# Designing a minibinder against a transcription activator effector binding protein

The target is a transcription activator effector binding protein from Fusobacteriaceae.

Target sequence: MKFEIIEFETRNCFGIENHITKKDKMGSNIFSNMWEILMDSIDYKKLKYSFGVSKNYQMDTQEFDYIACVEVGTPLIKNMEYTKTVIPAGKYAKFKSKGVMSSEVMEKFYTDVFSFSMTSGKLLYDMDRGINSFELYDESYRGIDDPESIFYLLIPIK

Starting binder: MRRRRRRRRRRRRRRRRRWREGSKLAKYIVRLHEIMIRVMMLMQKNGSTDPEVAMKLFERLLEELRKELEEAEEQ

A model of the two together, with the target as the first chain:
Amino acid sequence: MKFEIIEFETRNCFGIENHITKKDKMGSNIFSNMWEILMDSIDYKKLKYSFGVSKNYQMDTQEFDYIACVEVGTPLIKNMEYTKTVIPAGKYAKFKSKGVMSSEVMEKFYTDVFSFSMTSGKLLYDMDRGINSFELYDESYRGIDDPESIFYLLIPIK
Amino acid sequence: MRRRRRRRRRRRRRRRRRWREGSKLAKYIVRLHEIMIRVMMLMQKNGSTDPEVAMKLFERLLEELRKELEEAEEQ
């Protein structure tokens, strides 16, 4: 598993945020709806990155908050109700996923990320950073069906 | 960065379409992500550094997820 340790700068962002319940995880289109609303409302001309930020994970309910977002300053072309958030500065482990996002490929990716994180001795998860983790999408993301599609998973580390 | 209007509209539509068309797969990815976060946080909160315990729990949760997805596909 290849990864990078990077220093991420504070990013001020806005987007579509929802609290993710057990019901949402079982049968909701809530994630695709968030991304659809966001992507319909912004001007792609200025877009370099988009982020999927997971935060406030609750161990007892297994519920959390998720925001599909872009950096402040991205022009809106359609009104939307939005939430502001911050991706905190600091160290992150940045993992690259490339390929068709099949269940097999994604399961291997997350297993490798987790296994490496637990066994390497190099990564200490920072549960106090203010977010749990985030996905990073740039021009290399081609959707779920393209073998050349790339996205990144960033995990806060101490 | 290429700025042709036609290609830009196709990229935007392809991103949006793929999220919709892959909603079942998107739910799977979110569940994988959640499982990872859950076990990482549990280990940190408990002060545990035993990777074998963490990996066994992670693998158990993955097995449960696989079974859930197999049942959903049969419907």

All structures and binding outcomes here are computed, not measured.

## 1. K45S

The prediction classes K45S as affinity-neutral, so the starting design remains the current lead. On the binder's second helix, Lys45 only grazes target Met127. Serine rests against it as the binder repositions, with no clear benefit.

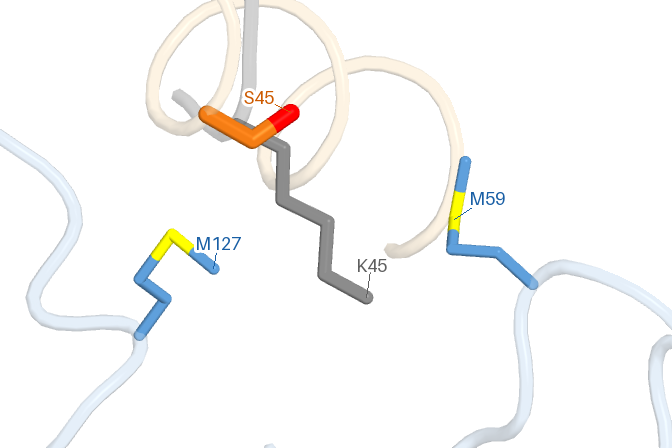
K45S beside target Met59 and Met127, with the old side chain gray, the new one orange and target residues blue. The close-ups each come from a single predicted structure, whose polar contacts are dashed; the text follows the consensus of the predictions, so the two can differ.

## 2. R12Q+R16E+W19F

R12Q+R16E+W19F probably makes no difference to predicted binding. The first helix gives up Arg12's contact with target Tyr44 and Arg16's salt bridge to target Asp40, while loop position 19 loses its faint contacts. These interactions appear dispensable.

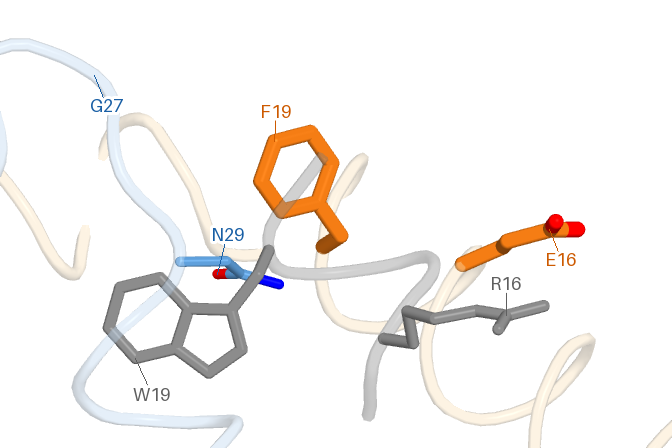
W19F and R16E near target Gly27 and Asn29, with the old binder overlaid on the new pose.

## 3. R12Y+I29L+F58Y

Where R12Y+I29L+F58Y is made, predicted affinity is preserved. Binder Tyr12 still meets target Tyr44, and Leu29 keeps target Met106 and Tyr110 but loses Met101. On the third helix, Tyr58 retains the ring's contacts with target Thr111 and Phe114 and adds hydrogen bonding to Thr111, without a net gain.

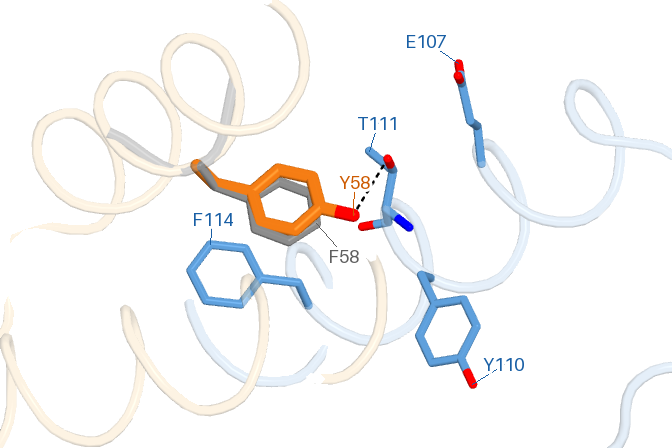
F58Y among target Glu107, Tyr110, Thr111 and Phe114.

## 4. R15Q+K27F+L32E

Variant R15Q+K27F+L32E is modelled as roughly equivalent to the current lead. Binder position 15 lets go of target Tyr44, while Phe27 reaches target Phe31. On the second helix, Glu32 loses target Met106 and sits near the similarly charged Glu107, but keeps Tyr110. Gains and losses may cancel.

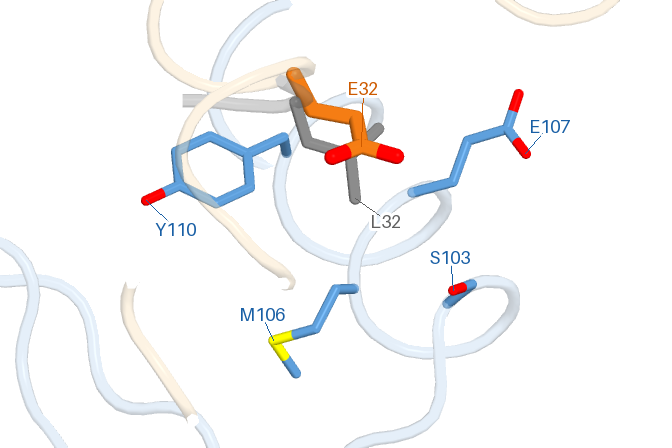
L32E beside target Ser103, Met106, Glu107 and Tyr110.

## 5. R8Q+I37D

By the model's reckoning, R8Q+I37D binds far more weakly than the current lead, and it cannot be placed reliably. Binder Arg8 has no lasting contact to lose, whereas Ile37, on the second helix, lies against target Tyr57 and Asn132. The likely cost is burying a charged group that would rather stay in water.

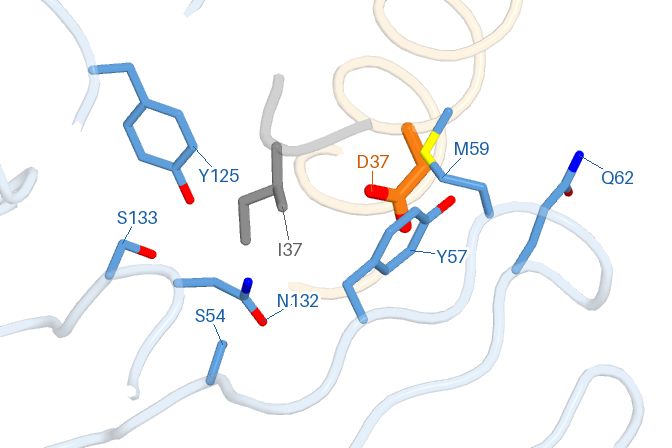
I37D overlaid on the earlier pose, near target Tyr57, Tyr125 and Asn132.

## 6. R8E+F58G

Within the binder, R8E+F58G decreases predicted affinity and leaves the binding geometry uncertain. Glycine removes the ring that covers target Thr111 and Phe114, and may also loosen the third helix. That seems a likelier cause than changing the unengaged Arg8, though the mutations are not tested separately.

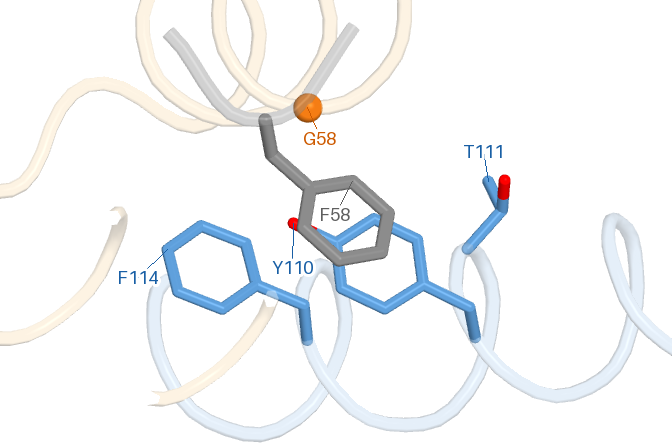
F58G beside target Tyr110, Thr111 and Phe114.

## 7. G22V+L32A

G22V+L32A is computed to be affinity-reducing, with no dependable bound arrangement. Alanine is probably too short to replace binder Leu32 against target Met106, Glu107 and Tyr110; the longer glutamate of candidate 4 keeps part of that contact. Valine could also strain the binder's loop, where Gly22 just brushes target Ile144.

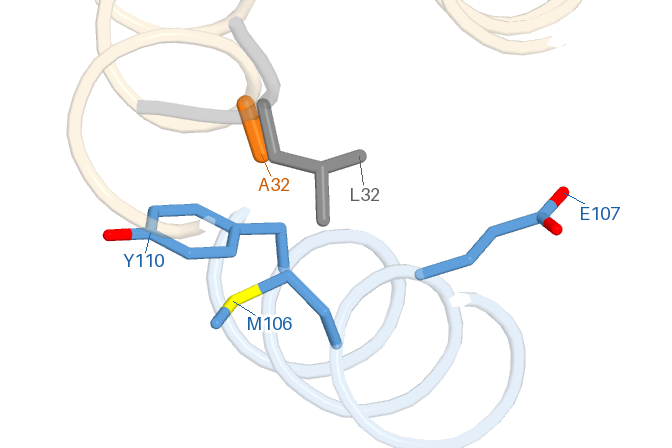
L32A beside target Met106, Glu107 and Tyr110.

## 8. R18L+W19F

R18L+W19F probably leaves modelled binding unchanged. In the binder's loop, position 18 trades target Arg142 for Gly143, and Phe19 settles against target Trp35 and Met39. Those greasy neighbors suit phenylalanine, yet no advantage follows.

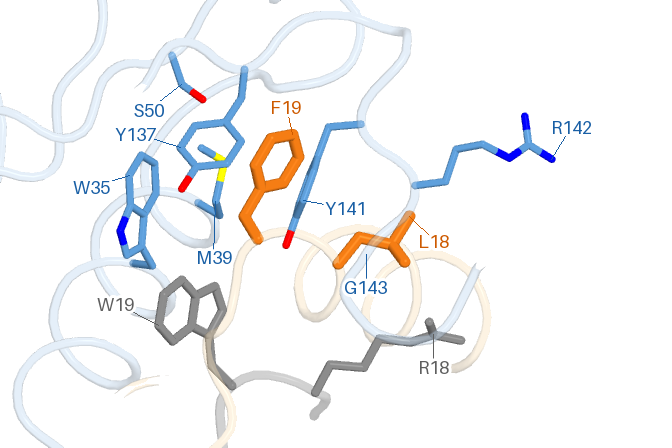
W19F and R18L near target Trp35, Met39, Arg142 and Gly143, with the old binder overlaid on the new pose.

## 9. R12N+R38G

With R12N+R38G, predicted affinity slips. Binder Arg38, on the second helix, lies along target Tyr57 and Met59 and hydrogen-bonds to Gln62; glycine scarcely reaches Tyr57. Binder His33 and Glu34 also lose hydrogen bonds to target Tyr110 and Tyr57, respectively. Since binder Asn12 still engages target Tyr44, and other mutations there are tolerated, R38G is the likelier cause.

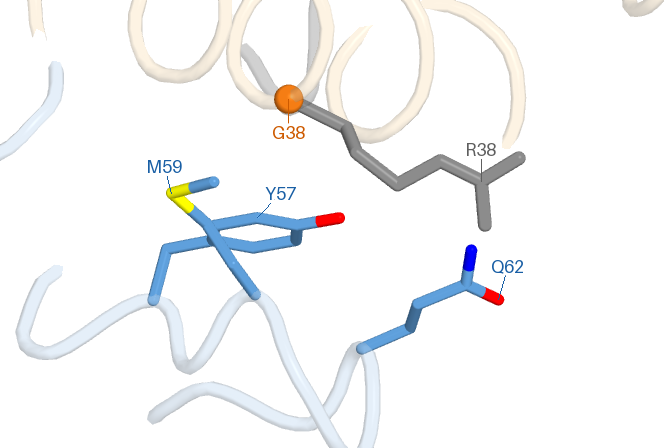
R38G beside target Tyr57, Met59 and Gln62.

## 10. R20K

Variant R20K behaves like the current lead in the prediction. In the binder's loop, lysine stays against target Glu36 but loses arginine's salt bridge, suggesting that this charge pair contributes little.

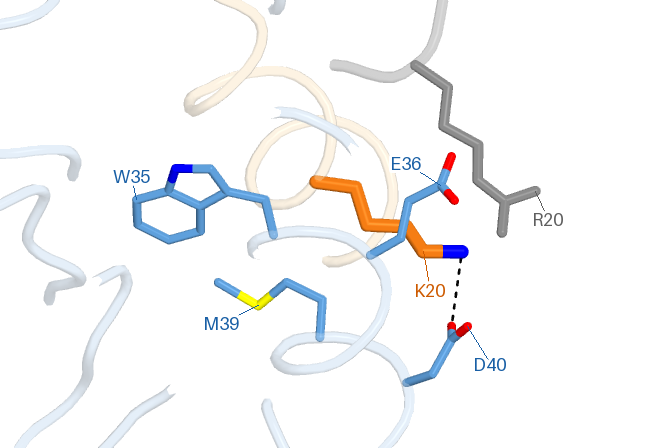
R20K near target Trp35, Glu36, Met39 and Asp40, with the old binder overlaid on the new pose.

## 11. L62M

By the model's reckoning, L62M binds about as well as the current lead. On the third helix, methionine leans on target Glu107 just as leucine does, so either hydrophobic chain seems adequate.

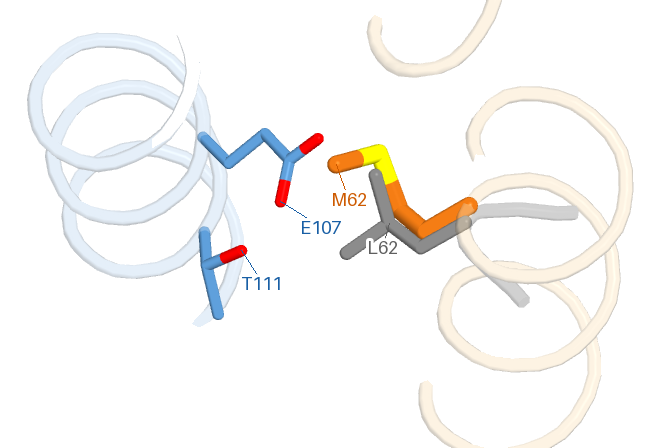
L62M beside target Glu107 and Thr111.

## 12. R3F

The R3F change increases the binder's predicted affinity, and this candidate becomes the current lead. Arg3, early in the first helix, has no stable partner, but phenylalanine reaches target Met101 and Ile144. Covering those nonpolar side chains plausibly helps. The binder also repositions, and its Arg18 gains a salt bridge to target Asp145, so the benefit may be partly indirect.

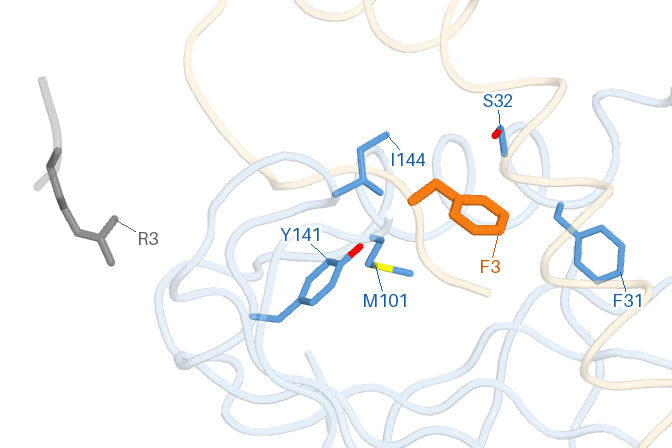
R3F near target Met101, Tyr141 and Ile144, with the old binder overlaid on the new pose.

## 13. W19F

On its own, W19F is classed as neutral for predicted affinity. In the current lead's loop, Trp19 rests on target Asn29 and Ser32; the smaller ring merely skims Asn29 and Glu36. The position's changing partners suggest a loosely held loop.

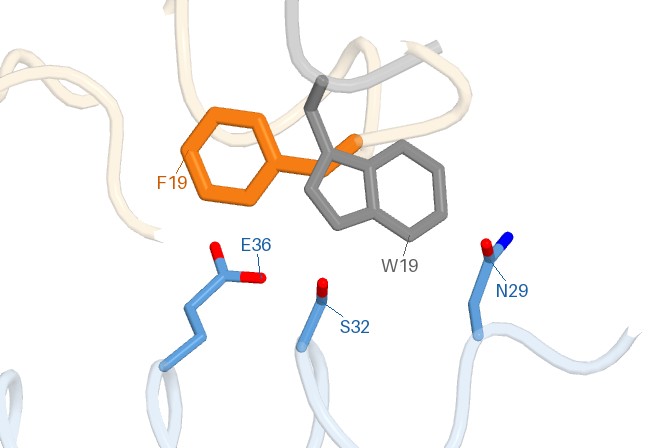
W19F beside target Asn29, Ser32 and Glu36.

## 14. E34M+I37V+R38D

E34M+I37V+R38D probably improves binding, according to the model, and all three second-helix mutations join the current lead. Binder Met34 gives up glutamate's salt bridge to target Lys25 and hydrogen bond to Tyr57, nestling instead among Ser54, Tyr57, Phe64 and Asn132. A flexible, nonpolar chain should suit that partly aromatic pocket.

Binder Val37 keeps isoleucine's partners, and Asp38 hydrogen-bonds to target Tyr57 while dropping arginine's contacts with Met59 and Gln62. As the binder resettles, its Lys27 bonds to the backbone of target Thr21 and Asp24. No single mutation can take the credit.

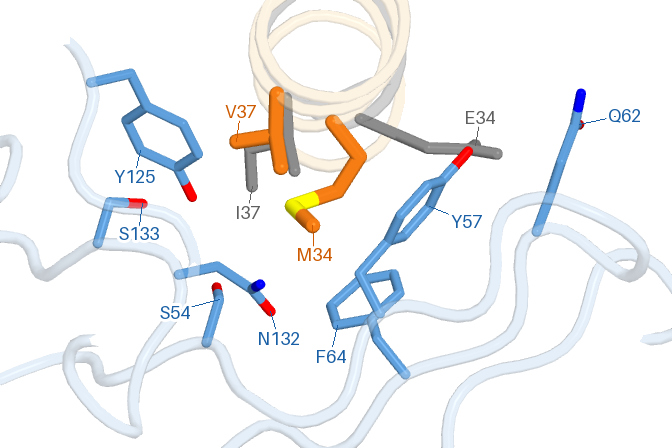
E34M and I37V among target Ser54, Tyr57, Phe64 and Asn132.

## 15. Y28E+L42I+A72G

Where Y28E+L42I+A72G is made, predicted affinity falls steeply. Binder Tyr28, on the second helix, spans target Met26, Ser103 and Glu107, hydrogen-bonding to the last; glutamate manages only a hydrogen bond to Ser103. On the third helix, Gly72 also loses target Met26, although binder Ile42 sits closer to target Met59. The binder moves and Lys27's backbone bonds disappear, suggesting a weakened hold around target Met26.

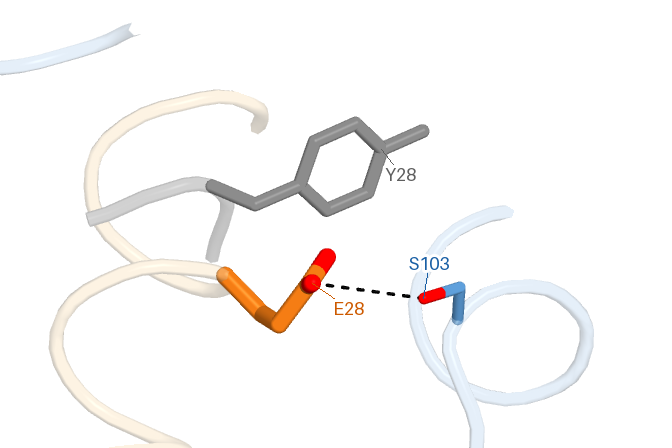
Y28E near target Ser103, with the old binder overlaid on the new pose.

## 16. R11Q+V30Q

Variant R11Q+V30Q is modelled as an improved binder and becomes the current lead. On the second helix, Gln30 keeps valine's contacts with target Phe31 and Phe64, extends to Tyr66 and hydrogen-bonds to Ser54. Binder His33 regains its bond to target Tyr110. Position 11 stays unengaged, so Gln30's reach and polar tip are the likelier explanation.

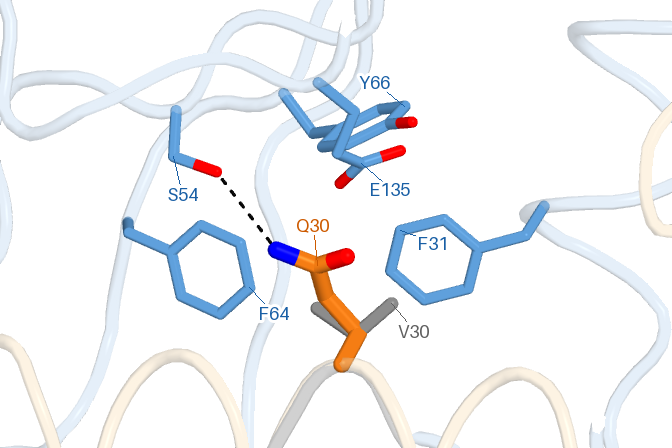
V30Q among target Phe31, Ser54, Phe64, Tyr66 and Glu135.

## 17. R15W+M40N+M55N

By the model's reckoning, R15W+M40N+M55N binds far more weakly than the current lead. On the second helix, Asn40 keeps target Tyr125 but loses Phe114 and Ile155. On the third, Asn55 loses target Ser115 and hardly reaches Phe114. Short polar side chains probably serve this hydrophobic patch poorly, and binder Trp15's new contacts with target Met39 and Leu47 do not compensate.

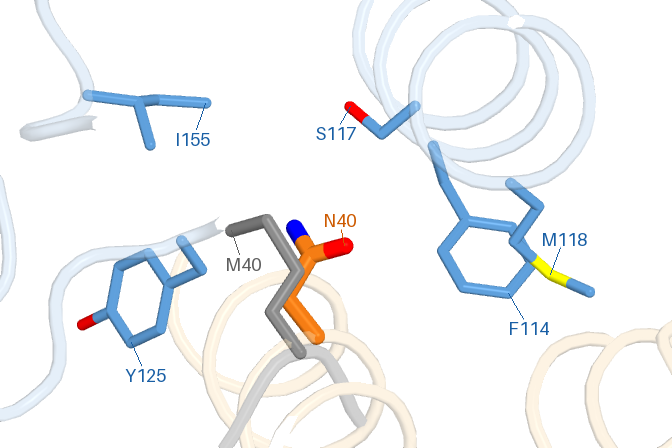
M40N among target Phe114, Met118, Tyr125 and Ile155.

## What this target wants

The best design is candidate 16, carrying R3F+R11Q+V30Q+E34M+I37V+R38D. It is predicted to bind far better than the start, with a confidently modelled interface.

Final binder: MRFRRRRRRRQRRRRRRRWREGSKLAKYIQRLHMIMVDVMMLMQKNGSTDPEVAMKLFERLLEELRKELEEAEEQ

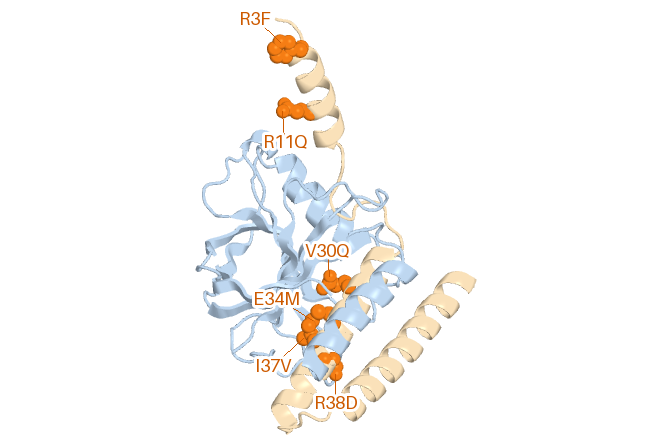
The final complex, with the target pale blue, the binder pale orange and side chains that differ from the start as orange spheres.

The predictions favor an interface carried by the binder's second and third helices. Bulky hydrophobic residues at binder positions 36, 40, 55 and 58 surround target Phe114, while binder Leu32 and His33 engage target Tyr110. Near target Tyr57, the favored combination is methionine at 34, a branched nonpolar residue at 37 and a hydrogen-bonding side chain at 38. Binder Lys27, Tyr28 and Gln30 each pair close contact with hydrogen bonding.

The first helix and following loop are more permissive. Phenylalanine at binder position 3 helps when introduced, although it is not among the final contacts.

The predictions argue against charge at binder position 37, glycine at 38 or 58, alanine at 32, glutamate at 28 and short polar residues at 40 and 55. Each of these warnings is inferred from mutations made in combination.